Designing a minibinder for a helix-turn-helix protein

A tyrosine, offering both an aromatic ring and a hydroxyl, marks this site on a helix-turn-helix protein from Paraburkholderia megapolitana. All complexes and binding outcomes here are computed, not measured.

Target: MSYQELISKALKGRSVNSVAKILGIPQPSLDRYVKGTQIPNYDVAFRMAEEAGVPPGEAFKMLADEAKRRKEEGQKPSFSRCSK

Starting binder, 94 residues: QPQLSEELLGIAMIRFMMSVEEEYADELDYAEYHEGVLQVFAEMGISEEEQQRLMNAGGKFRGELSEAERKAIDALVAELRERFKKWAEALLAQ

Here is the predicted structure of the unmutated complex.
Amino acid sequence: MSYQELISKALKGRSVNSVAKILGIPQPSLDRYVKGTQIPNYDVAFRMAEEAGVPPGEAFKMLADEAKRRKEEGQKPSFSRCSK
Amino acid sequence: QPQLSEELLGIAMIRFMMSVEEEYADELDYAEYHEGVLQVFAEMGISEEEQQRLMNAGGKFRGELSEAERKAIDALVAELRERFKKWAEALLAQ
Repeated sequence: MSYQELISKALKGRSVNSVAKILGIPQPSLDRYVKGTQIPNYDVAFRMAEEAGVPPGEAFKMLADEAKRRKEEGQKPSFSRCSK
Repeated sequence: QPQLSEELLGIAMIRFMMSVEEEYADELDYAEYHEGVLQVFAEMGISEEEQQRLMNAGGKFRGELSEAERKAIDALVAELRERFKKWAEALLAQ
């Protein structure tokens, strides 16, 4: 399961505003998580996992995989893919 | 000493992760402190499969904790945080 799938499952097609209230976080913060410009902290990520019906251990693995992917991109963001 | 239950160990692991994330937010990016968390778990001999199982046990726990259980969790969190601090100091010295 990918980070984007976790977000999608937590939202369930509801508005960002309504889901932010359920999670107990500011709407702008959830907007950033949905856009992918910021990965939620562990506390928020586990709340999102609970809302999505995803076990916390699986959520942790998805966060680890996403963090590794972003680190590899940040270390070499314009490597072979971004030739512009 | 008897080993902590999976629930108590999972609680300590989750609490440790949240605490170092908060403490090092200005010094380490997400990928860096997450890498440090994984390194500390590896030093404690916690495999990837165990990480998921223990996180599940700790994250789902809703029972009451005795004073002794809370102290054991606090002690383990402190140990994990000390290991993370050593890792972070080594990383930042580079």

Each design mutates the reference, the best binder so far. Mutated residues are the binder's, and the partners they contact are the target's.

1. Tyr30 rests on target Ile39 and Ala67, His34 hydrogen-bonds to Tyr42 and contacts Phe60 and Ala64, and Gly59 grazes Pro56. Would Y30A+H34R+G59A make the binder better? Prediction: probably not; it looks worse. Ala59 meets Pro56, but Ala30 only brushes Ala67 and Arg34 keeps just Ala64. Losing ring packing and the hydrogen bond may explain it.

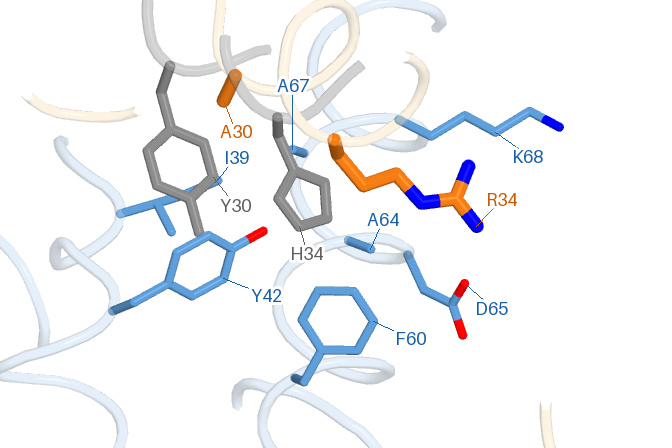
H34R and Y30A near target Ile39, Tyr42 and Ala67, with old side chains gray, new ones orange and target residues blue. Only one of the repeated predictions is pictured each time, with dashes for its possible hydrogen bonds; only those that persist from model to model count as bonds in the text.

2. His34 bonds to target Tyr42, while Gln52 touches only Gly57. Does H34T+Q52I strengthen binding? Prediction: yes, greatly, and this becomes the reference. Thr34 keeps the hydrogen bond, Ile52 spans Gly57, Glu58 and Lys61, and binder Glu48 gains a salt bridge to Lys61. The compact, branched side chains may fit more closely, though neither is tested alone.

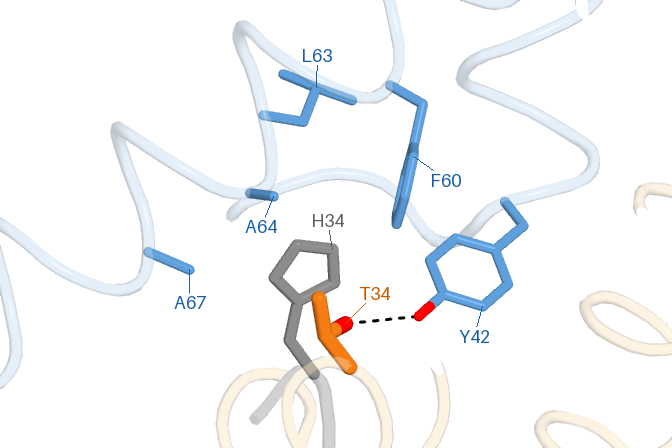
H34T beside target Tyr42, Phe60 and Ala64.

3. Ile14 lies against target Phe46, Val37 skims Tyr42 and Phe60, and Gly59 grazes Pro56. True or false: I14S+V37P+G59K changes binding very little. Prediction: false; binding deteriorates sharply. No reliable complex emerges. Serine removes hydrophobic surface, proline can break a helix and lysine may crowd Pro56, so any could be responsible.

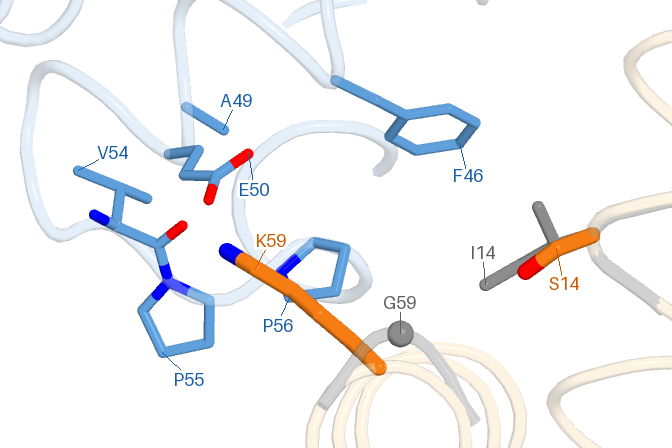
G59K and I14S overlaid on the reference pose, near target Phe46 and Pro56.

4. Met18 contacts target Asp43 and Phe46, while Gln39 and Arg81 have no steady partner. Is the binder worse after M18I+Q39K+R81K? Prediction: no, it binds about the same, so the reference stays. Ile18 keeps both contacts and neither lysine finds a partner, suggesting that either hydrophobic residue suits position 18.

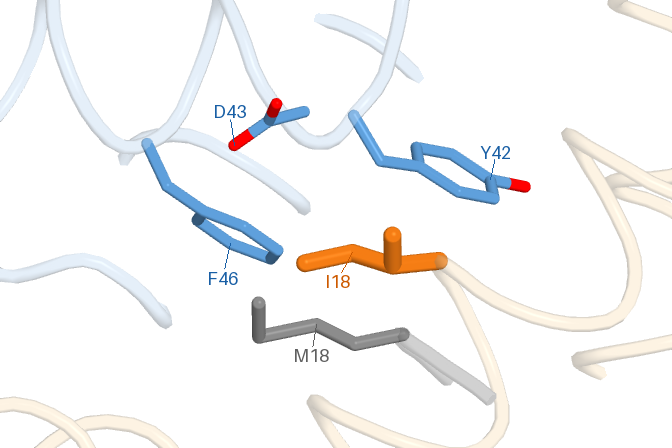
M18I beside target Tyr42, Asp43 and Phe46.

5. Leu38 covers target Phe60, and Glu48 pairs with Lys61. Assume L38N+E48D were introduced: would binding drop? Prediction: yes, steeply. Neither replacement holds a steady contact, and binder Ile14 and Met17 leave Phe46. Asparagine is probably a poor partner for the phenyl ring, and aspartate too short for the salt bridge.

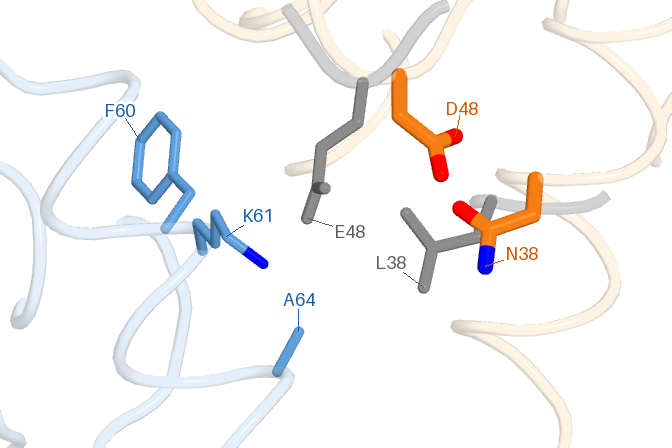
E48D and L38N near target Phe60 and Lys61.

6. Glu21 touches target Asn41 and bonds to the Tyr42 backbone, Leu38 covers Phe60, and Ile52 spans Gly57, Glu58 and Lys61. Suppose E21Q+L38E+I52T were present: would the binder be poorer? Prediction: no, about as good, leaving the reference in place. Gln21 keeps the backbone bond and adds Phe79, while Glu38 trades Phe60 for a Lys68 salt bridge. These gains may offset Thr52 losing Lys61 and binder Thr34 losing its hydrogen bond.

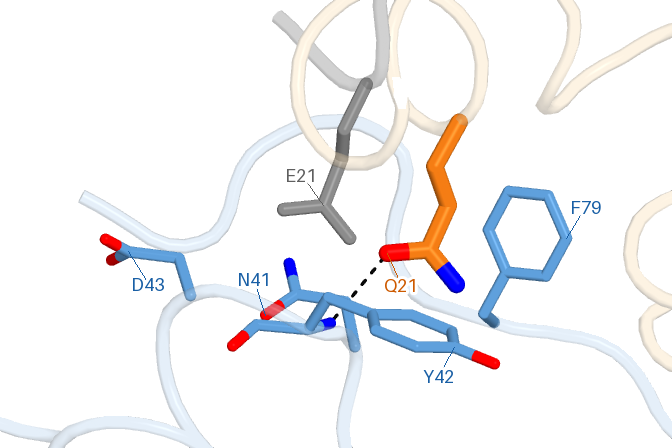
E21Q among target Asn41, Tyr42 and Phe79.

7. Tyr33 leans on target Tyr42. Would Y33M improve the binder? Prediction: probably not; it looks much worse. Met33 scarcely reaches Tyr42. As the only mutation, it suggests that a flexible chain cannot replace the broad aromatic ring here.

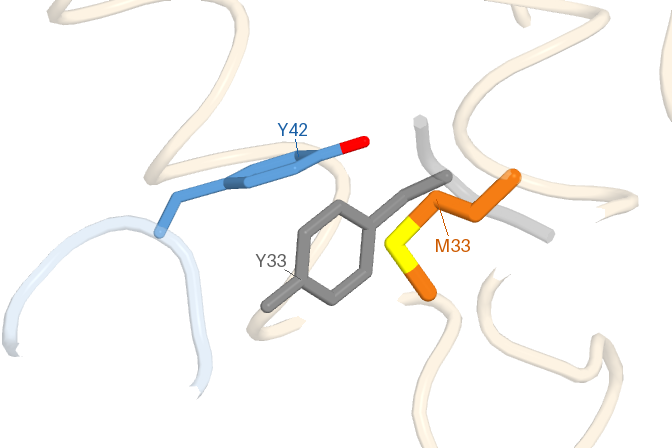
Y33M beside target Tyr42.

8. Glu21 bonds to the target's Tyr42 backbone, Leu38 covers Phe60, and Ile52 extends from Gly57 to Lys61. Does E21Y+L38W+I52S strengthen binding? Prediction: no, it gets far weaker. Tyr21 loses the bond, Trp38 has no steady partner and Ser52 just grazes Gly57. The rings may be too bulky and the serine too small.

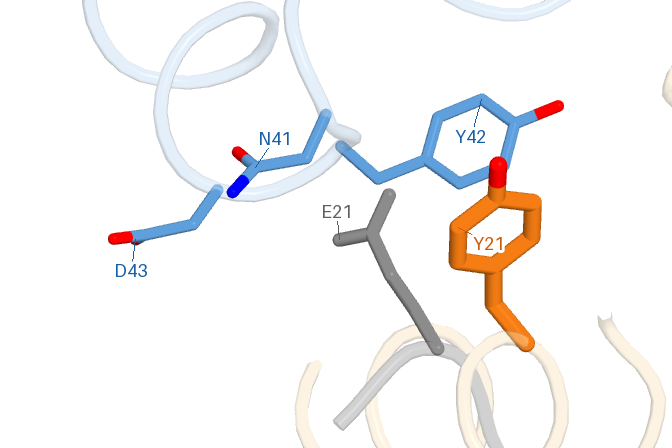
E21Y near target Asn41, Tyr42 and Asp43.

9. Glu48 pairs with target Lys61 near Asp65, and Gly59 lies just at Pro56. True or false: E48R+G59T hardly changes binding. Prediction: false; binding falls heavily. The binder finds no convincing placement. Arginine may repel Lys61, or threonine may crowd Pro56. Every replacement of Gly59 has accompanied a loss, though never as a lone mutation.

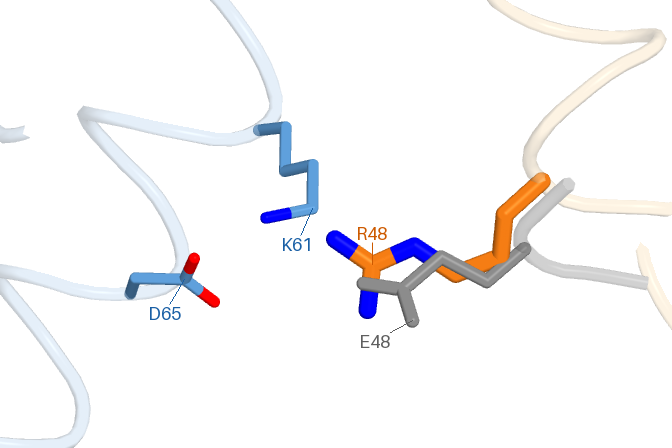
E48R near target Lys61 and Asp65.

10. Met17 contacts target Tyr42, Phe46 and Phe60, and Tyr30 contacts Ile39, Tyr42 and Ala67. Is the binder worse after M17R+Y30W? Prediction: no, it binds similarly, and the reference stands. Arg17 keeps all three rings, plausibly through its long hydrocarbon stem. Trp30 leaves Ile39 but adds Leu63, Ala64 and Phe79, perhaps balancing the loss of binder Glu48's salt bridge.

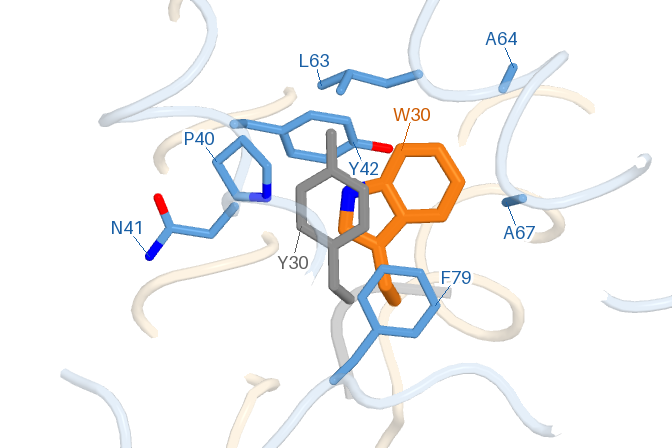
Y30W among target Tyr42, Leu63, Ala67 and Phe79.

11. Tyr33 rests on target Tyr42, while Asn56 touches Pro55 and bonds to the Gly57 backbone. With Y33M+N56Q, would binding drop? Prediction: yes, severely. No dependable complex forms. Y33M is damaging alone, so the effect of the longer amide at 56 remains unclear.

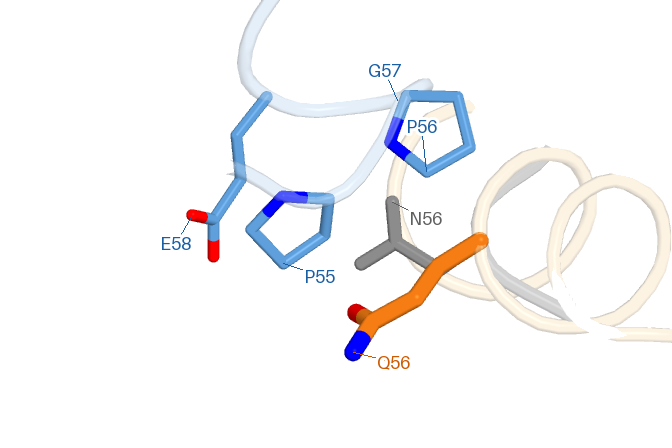
N56Q overlaid on the reference pose, near target Pro55 and Gly57.

12. Glu48 pairs with target Lys61, and the binder's Lys60 touches Pro55. Suppose E48D+K60I were present: would the binder be poorer? Prediction: no, about as good, and the reference is kept. Both positions lose their contacts, while binder Val37 settles against target Phe60. The salt bridge seems dispensable here, which casts suspicion on L38N in design 5.

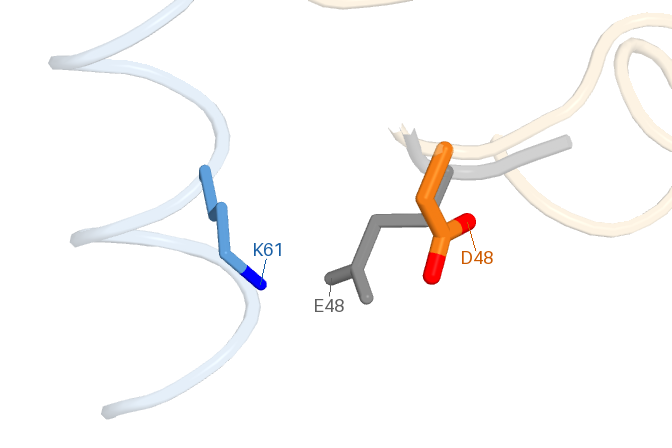
E48D near target Lys61.

13. Met18 contacts target Asp43 and Phe46, while Glu22 and Leu91 lack steady partners. Would M18I+E22K+L91K make the binder better? Prediction: probably, yes, and it becomes the reference. Ile18 keeps the same partners, Lys22 has none, and Lys91 sits near the like-charged Lys71. These contacts do not explain the gain, and design 4, which also carries M18I, shows none.

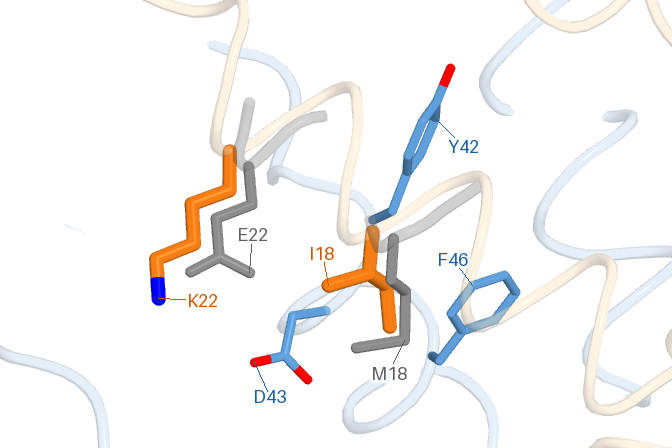
M18I and E22K, with target Tyr42, Asp43 and Phe46.

14. Ile18 touches target Asp43 and Phe46, Thr34 bonds to Tyr42, and Ile52 spans Gly57, Glu58 and Lys61. Does I18M+T34H+I52Q strengthen binding? Prediction: no, it weakens greatly. Met18 trades Asp43 for Tyr42, His34 keeps the hydrogen bond, and Gln52 bonds to the Glu58 backbone but leaves Lys61. Binder Met17, Leu38 and Glu48 also lose packing, so restoring these starting residues seems to loosen the fit.

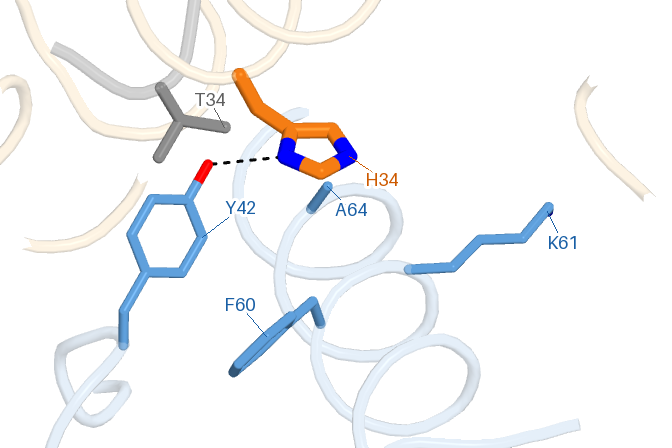
T34H beside target Tyr42, Phe60 and Ala64.

15. Glu27, in a binder loop, has no steady target contact. True or false: E27H changes binding very little. Prediction: false; binding improves, making this the reference. His27 has no steady partner either, although binder Asn56 gains a hydrogen bond to target Glu58. The benefit is presumably indirect, perhaps through loop shape or the removal of a negative charge.

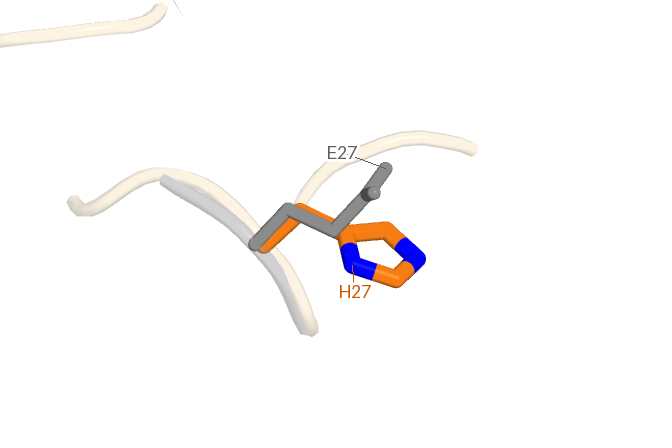
E27H, with no target residue close enough to draw.

16. Tyr33 lies on target Tyr42, and Arg62 forms a salt bridge with Glu50. Is the binder worse after Y33M+R62M? Prediction: yes, far worse. Met33 does contact Tyr42, but Met62 cannot pair with Glu50, and the binder's links to Lys71 and Glu58 disappear. The missing ring probably contributes again, leaving Arg62's share uncertain.

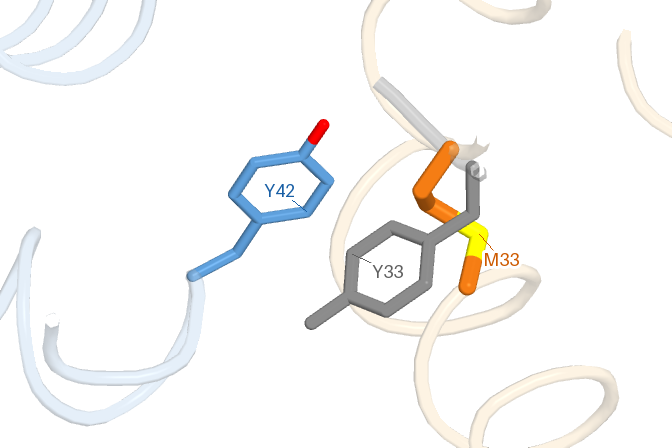
Y33M against target Tyr42.

The best binder is design 15, which carries M18I+E22K+E27H+H34T+Q52I+L91K and is predicted to bind far better than the start.

Final binder: QPQLSEELLGIAMIRFMISVEKEYADHLDYAEYTEGVLQVFAEMGISEEEQIRLMNAGGKFRGELSEAERKAIDALVAELRERFKKWAEAKLAQ

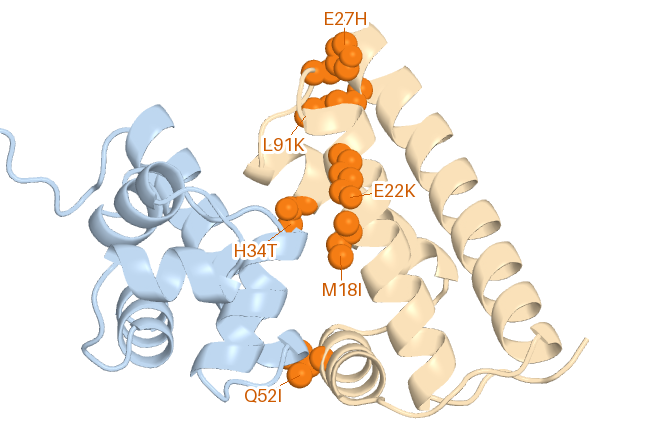
The final complex, with the target pale blue, the binder pale orange and side chains that differ from the start as orange spheres.

What does this target want? The predictions favor hydrophobic cover for its Tyr42, Phe46 and Phe60, supplied by binder Ile14, Met17, Ile18, Leu38 and Met55. The clearest need is the ring of binder Tyr33. They also favor a large aromatic at 30, glutamate or glutamine at 21 to bond with the target's Tyr42 backbone, and the branched pair Thr34 and Ile52.

Around that core, binder Asn56 bonds to target Gly57 and Glu58, while Asp29 and Glu32 pair with target Lys71, Glu48 with Lys61, and Arg62 with Glu50. Not every salt bridge appears essential.

The models argue against methionine at 33. Less certainly, because these come with other mutations, they discourage shrinking 30, enlarging Gly59, proline at 37, positive charge at 48, asparagine at 38, bulky rings at 21 or 38, and serine at 14 or 52.